# A minibinder for a DUF488 protein, side chain by side chain

Our target is a DUF488 domain-containing protein from Selenomonas montiformis: MQHIFLLSAYEITAAAFFQKLKQERTDLVLDIRLNNTSQLCGFTKEKDLSFFVSQLTGAAYIHDLDFAPTKQLLDGYIKEHLPWNEYATAYLKLLNQRHGERLWEERYKKYGSVCLLGTETKKRRSHNEVLLDVLQNGF

Our starting design is a 78-residue minibinder: SEEEEREILRQVIQFLIFLIEFFALENGSGPGDFSPEQIEEIFRLVIKYYKNKKKQAEEEEEEEEEEEDEEEEEEEEQ

In silico complex, binder last:
Amino acid sequence: MQHIFLLSAYEITAAAFFQKLKQERTDLVLDIRLNNTSQLCGFTKEKDLSFFVSQLTGAAYIHDLDFAPTKQLLDGYIKEHLPWNEYATAYLKLLNQRHGERLWEERYKKYGSVCLLGTETKKRRSHNEVLLDVLQNGF
Amino acid sequence: SEEEEREILRQVIQFLIFLIEFFALENGSGPGDFSPEQIEEIFRLVIKYYKNKKKQAEEEEEEEEEEEDEEEEEEEEQ
């Protein structure tokens, strides 16, 4: 049985982020953000985050775009204010079109504890919540 | 370049501050209570991070025309 939990790249200090990874005994940080390379990402910029995860926690770090939203879908949610329920439904449809259940089984079931890294804020929910739900309750 | 080295130094300093905070949380104590072994580990990580940033800078020189950072700024709210 996998332990799967969520973290956000936003509204968290670096120290708290890595302390949470240690507390959860994390084996993999799976980054499913569409965009993670801007200097505005701070400590969660991909090259820095990969280094920090491996060195401070020993977990693997993988950025997997097959579990990220498309640019069009993300822009609809962020820029065009698509409601959460419509965004979540479309993201789930995208996961199924990409054969997300099979991809997960092939790539990630070997990890005992997995952090799904997304983009939740006080104002906005993130697609990692949708992925967690279907991994726990069935596609 | 000299500007590139200053940016790397700034990042390394911020990483040192983060490491101090991280190890303090792990111990449940402040930085004044760090053992010599913990201090050695902090400096080992800082040196390793510095080397990693130098390697990243070499790779970014090869990718200057991609304009990757400008695209990400519009999506930061995500």

Let's begin with the site. The binder's first helix meets a largely nonpolar patch formed by the target's Ala14, Ala15, Phe18, Phe52 and Leu56, with Lys22 alongside. Its second helix faces the target's Lys45, Lys47, Asp48, Phe51, Phe52 and Gln55, and an acidic tail reaches toward the target's Tyr10, Asn35, Ser38 and Leu40.

Every structure and outcome here comes from computer prediction, with nothing measured at the bench. We compare each variant with the best design so far, the template, and mutations always refer to the binder.

## The acidic tail

Introduce Glu76 to Asn and what you get is no real shift in predicted binding. The glutamate lies against the target's Tyr10 and Leu40 and makes a backbone hydrogen bond with Tyr10, whereas the asparagine only grazes the target's Asn35. Those contacts seem dispensable, and we keep the template.

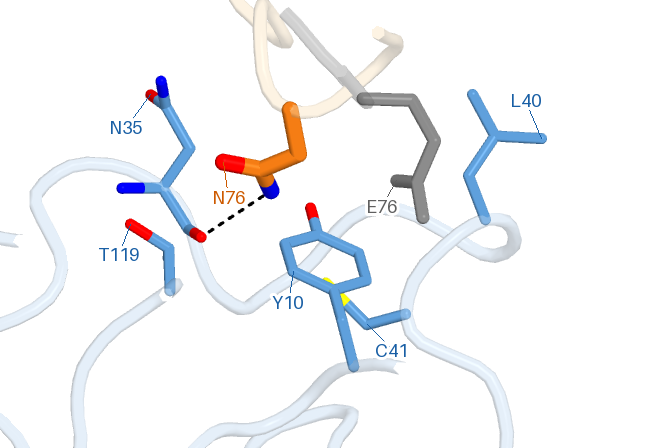
Glu76 to Asn near the target's Tyr10, Asn35 and Leu40, with the old side chain gray, the new one orange and target residues blue. Only one of the repeated predictions is pictured each time, with dashes for its possible hydrogen bonds; the discussion ignores those that don't recur across predictions.

Next, Glu72 to Asn. The predicted verdict: neutral. Contact with the target's Asn35 and Ser38 disappears, the pose shifts, and the binder's Glu76 leaves the target's Leu40. I infer that this tail contributes little, as you might expect of a highly charged, probably flexible segment.

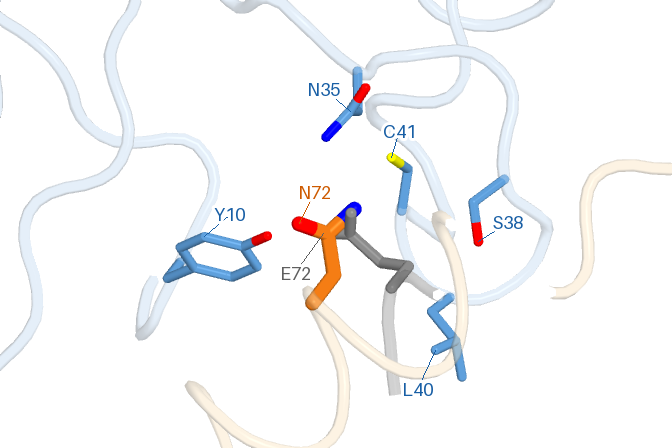
Glu72 to Asn near the target's Asn35 and Ser38, with the old binder laid onto the new pose.

## Along the two helices and their flanks

Versus the template, Leu45 to Ser is predicted to bind far worse. The leucine, on the second helix, rests against the target's Gln55; with serine, the complex has no reliable placement at all. One modest contact hardly explains that. Perhaps leucine also braces the binder's helices, which a small, polar residue would do poorly.

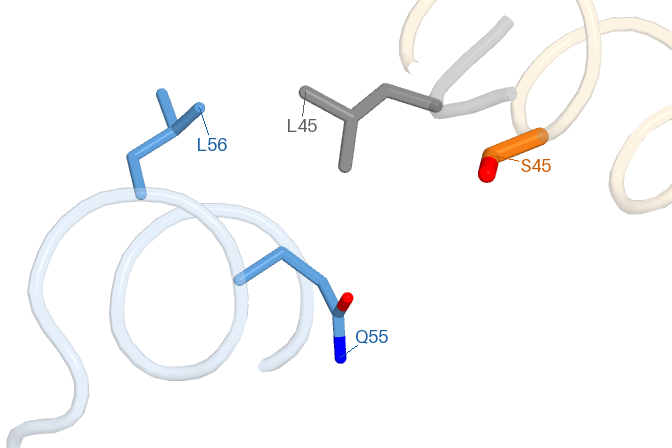
Leu45 to Ser beside the target's Gln55 and Leu56, with the variant laid onto the earlier design's pose.

The Phe18 to Met variant comes out as a better predicted binder than the template. The binder's phenylalanine sits among the target's Ala14, Ala15, Phe18, Phe52 and Leu56. In this model methionine keeps all of those but Ala15, while the binder's Glu76 slips off the target's Leu40. So the gain doesn't come from extra partners; a flexible nonpolar chain may simply fit this hollow better than a rigid ring. This becomes our template.

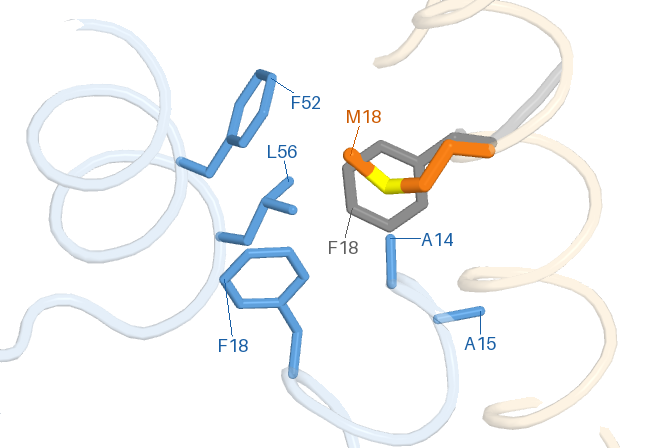
The binder's Phe18 to Met among the target's Ala14, Ala15, Phe18, Phe52 and Leu56.

Together, Glu72 to Gln and Glu74 to Arg spare the predicted affinity. In the current template neither tail position holds a steady contact, and neither replacement makes one. The charge changes apparently too far from the target to matter, and the template stands.

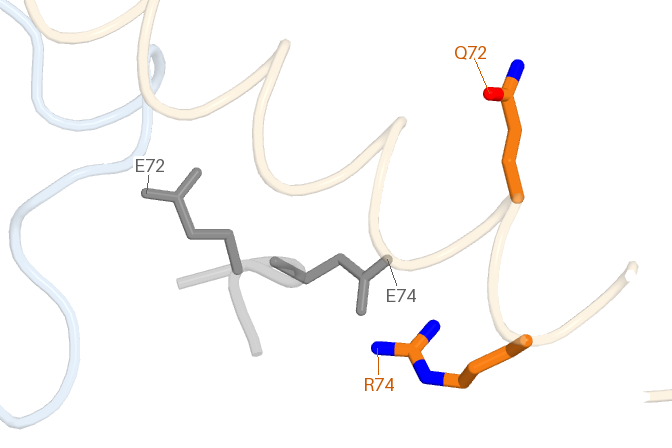
Glu72 to Gln and Glu74 to Arg, with the old binder laid onto the new pose and no target residue close enough to draw.

Leu19 to Asn with Glu74 to Asn is expected to weaken binding severely. Leu19, on the first helix, lies against the target's Leu56, while Glu74 has no stable partner, and the variant yields no trustworthy pose. I suspect the polar amide at 19 spoils a nonpolar contact, since position 74 has just tolerated arginine, but the pair doesn't prove it.

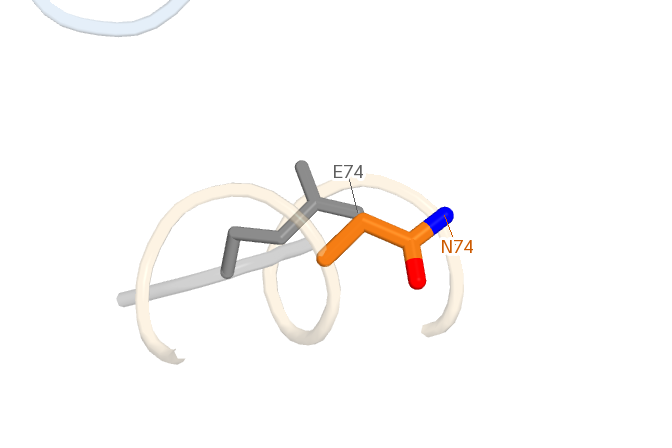
Glu74 to Asn, with no target residue close enough to draw.

Introduce Glu60 to Arg and predicted binding stays about where it is. In the starting design this glutamate forms a salt bridge with the target's Lys45, but in the template it only brushes the target's Lys47. Arginine finds no lasting contact, and the pose shifts. Charge here seems unimportant, so we leave the template alone.

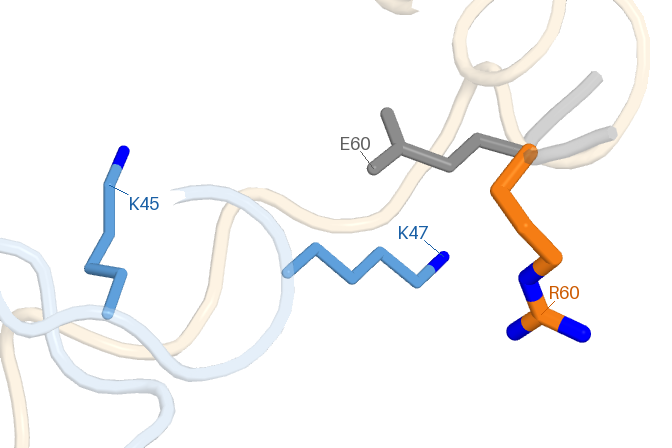
Glu60 to Arg near the target's Lys45 and Lys47.

## Facing the target's Phe51 and Phe52

Now Tyr49 to Phe together with Asn52 to Phe. The predicted verdict: a gain. Position 49 gives up its hydrogen bond and packing with the target's Asp48, but stays against the target's Phe51 and Phe52. At binder position 52, asparagine touches only the target's Phe51, while phenylalanine also reaches the target's Lys47. The pose shifts, and the binder's Gln56 loses that lysine.

A ring can cover both an aromatic neighbor and the hydrocarbon stem of a lysine, which may explain the gain, though this variant cannot divide the credit. Both mutations go into the template.

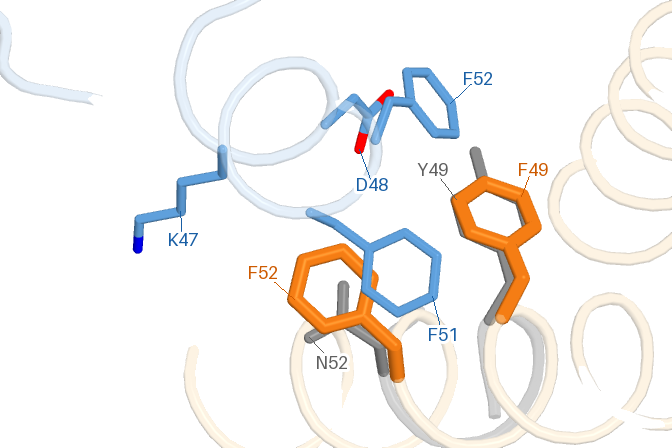
Tyr49 to Phe and Asn52 to Phe beside the target's Lys47, Asp48, Phe51 and Phe52.

Against this new template, Phe49 to Met is modelled to bind worse. Methionine still reaches the target's Phe51 and Phe52, but the binder's Phe15 loses the target's Phe51, and its Lys48 stops packing against the target's Gln55. A flat ring at 49 may help seat its neighbors, so we keep it.

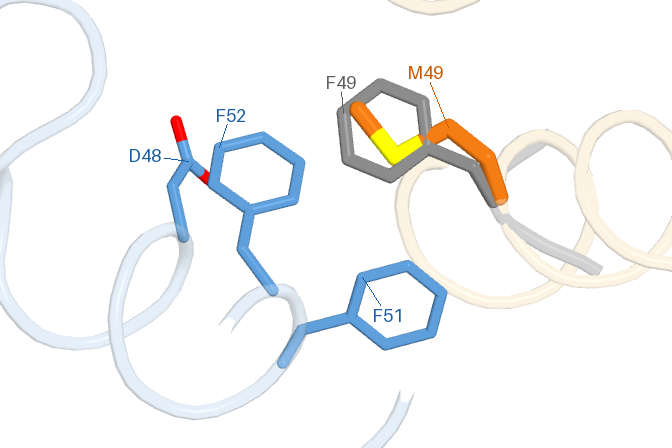
Phe49 to Met near the target's Asp48, Phe51 and Phe52.

The Phe49 to Leu variant is a worse predicted binder than the template. Leucine holds the target's Phe51 but loses its Phe52, and the pose shifts. The binder's Lys53 moves away from the like charge of the target's Lys45, yet that doesn't rescue it. Being nonpolar seems insufficient here; the position appears to need an aromatic ring.

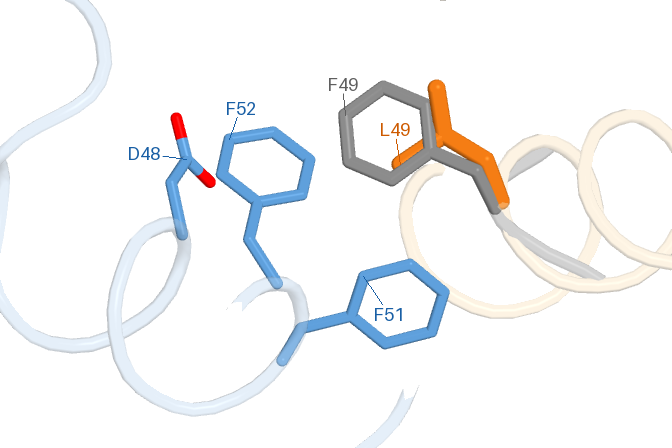
Phe49 to Leu near the target's Asp48, Phe51 and Phe52.

## Beside the target's Ala15, Gln19 and Lys22

Combined, Leu25 to Ala and Gly32 to Lys compromise the predicted affinity. Leucine spans the target's Ala15 and Gln19, and the shorter alanine reaches only Gln19. Position 32, in a loop, has no steady contact either way. Uncovering Ala15 is a plausible cost, but losing glycine could also strain the loop. We take neither forward.

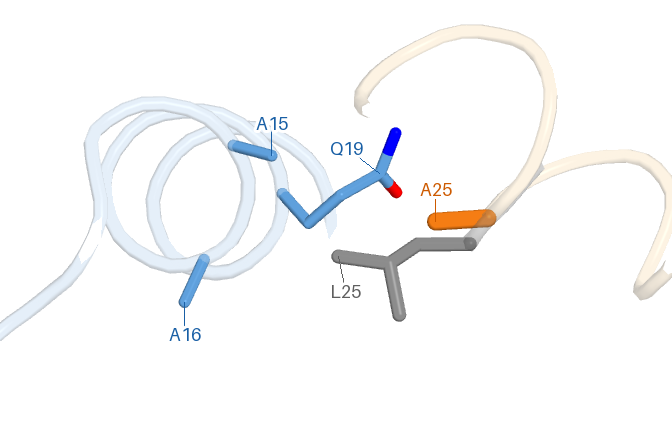
Leu25 to Ala near the target's Ala15, Ala16 and Gln19.

Leu25 to Asn with Glu26 to Asn is expected to weaken binding. Position 25 again keeps the target's Gln19 and loses its Ala15. Position 26 trades a salt bridge with the target's Lys22 for a hydrogen bond with Gln19. That new bond apparently can't repay the lost packing and charge pairing, though we can't say which loss matters more. The template stays.

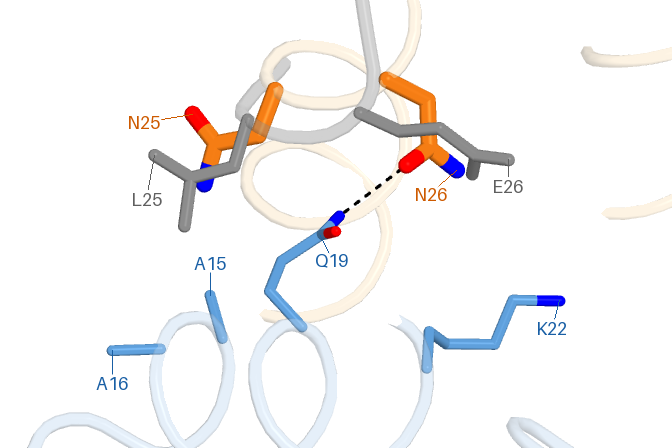
Leu25 to Asn and Glu26 to Asn near the target's Ala15, Gln19 and Lys22.

## Along the target's helix from Asp48 to Leu56

Introduce Leu45 to Tyr with Lys48 to Ser and you get a decline in predicted binding. In this template Leu45 only skims the target's Gln55 and Leu56; tyrosine presses against both and hydrogen-bonds to the Gln55 backbone. Meanwhile, Lys48 lies along the target's Phe51 and Gln55 and hydrogen-bonds to the latter, whereas serine hardly reaches either. The pose shifts, and the binder's Phe22 loses a backbone hydrogen bond with the target's Gln19. Either mutation could be responsible, and we keep neither.

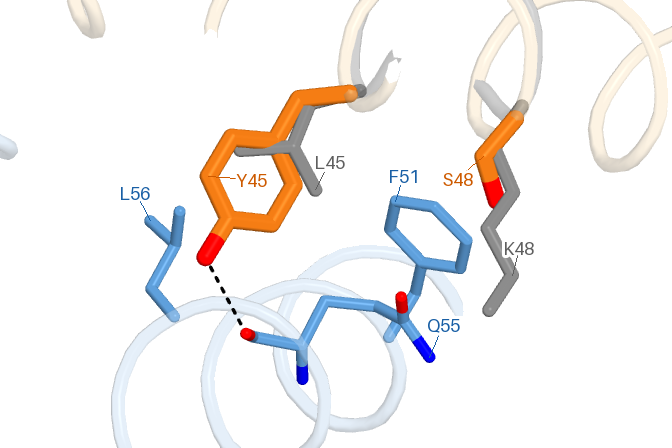
Leu45 to Tyr and Lys48 to Ser beside the target's Phe51, Gln55 and Leu56.

Next, Phe15 to Arg with Arg44 to Glu. The predicted verdict: a loss. Phe15 contacts the target's Phe51 and Phe52, but arginine retains only Phe52, and position 44 loses a faint touch on the target's Gln55.

As the pose shifts, the binder's Phe49 and Gln56 pick up the target's Asp48 and Lys47, respectively. But the binder loses its Phe22 hydrogen bond, its Glu26 salt bridge and the packing of its Lys48 against the target's Gln55. Putting a charge among aromatic rings is my likeliest explanation, although it isn't tested alone. We stay with the template.

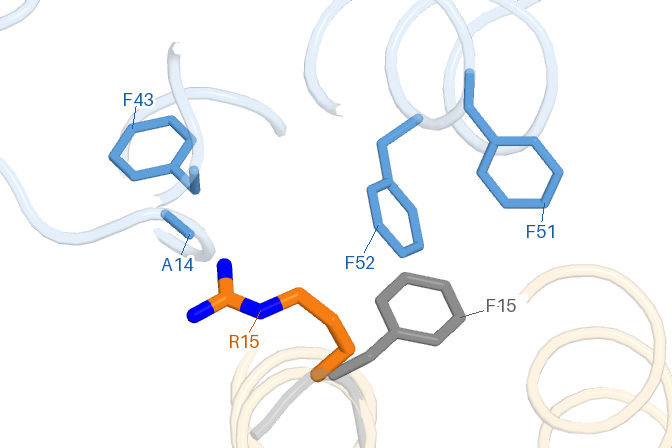
Phe15 to Arg near the target's Ala14, Phe43, Phe51 and Phe52.

Versus the template, Leu45 to Phe is predicted to bind worse. The ring makes fuller contact with the target's Gln55 and Leu56, and the binder's Glu21 gains the target's Ala15. Yet the binder's Phe22 loses its hydrogen bond with the target's Gln19, just as in the tyrosine variant. Taken with the serine result, this suggests that 45 needs a medium-sized nonpolar residue, with rings perhaps disturbing how the first helix sits. Leucine stays.

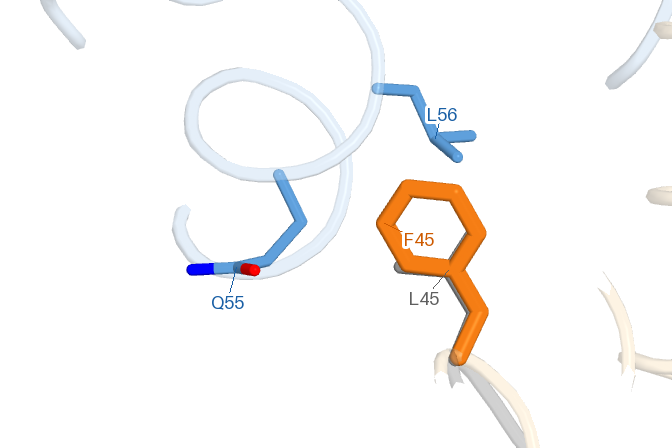
Leu45 to Phe beside the target's Gln55 and Leu56.

The variant pairing Phe49 to Tyr with Glu66 to Asn is about as good a predicted binder as the template, which we keep. Tyrosine restores the hydrogen bond with the target's Asp48 and holds its Phe51 and Phe52. The pose shifts, and the binder's Lys53 moves off the target's Lys45. Position 66 has no steady contact before or after. If that mutation is silent, the hydroxyl at 49 matters little, and the earlier paired gain probably comes mainly from Asn52 to Phe.

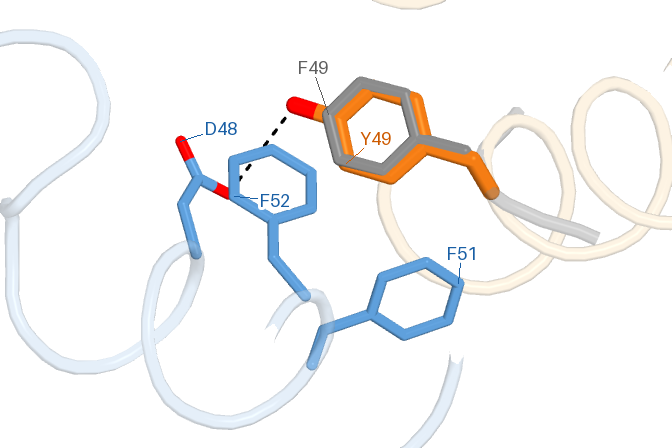
Phe49 to Tyr near the target's Asp48, Phe51 and Phe52.

## What this target wants

The best design carries Phe18 to Met, Tyr49 to Phe and Asn52 to Phe. It has a confidently modelled interface and is predicted to bind far better than the start.

Here is its sequence: SEEEEREILRQVIQFLIMLIEFFALENGSGPGDFSPEQIEEIFRLVIKFYKFKKKQAEEEEEEEEEEEDEEEEEEEEQ

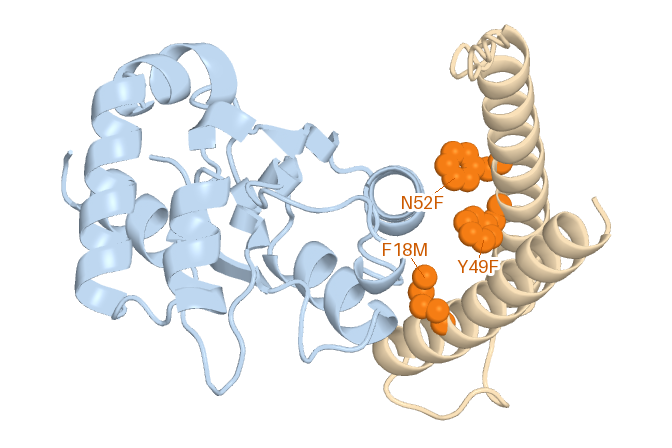
The whole final complex, with the target pale blue, the binder pale orange and side chains that differ from the start as orange spheres.

The predictions favor a nonpolar core built on both helices. They prefer methionine to phenylalanine at binder position 18, and a ring, phenylalanine or tyrosine, at 49. That ring works with phenylalanines at binder positions 15 and 52 to surround the target's Phe51. Leucine is favored at 45 and, on the evidence of paired mutations, at 19 and 25. The binder's Phe22, never varied, covers the target's Ala15, Phe18 and Leu56.

Around that core, the favored design keeps Glu26 paired with the target's Lys22, Lys48 along the target's Gln55, and Lys53 paired with the target's Asp48, though none is tested alone. Mutations at 60, 66 and in the tail make little predicted difference, apart from the one accompanied by Leu19 to Asn.

So the predictions advise against small or polar replacements in the core, methionine or leucine at 49, and rings at 45. They favor side chains that fit their place and leave the neighboring contacts intact.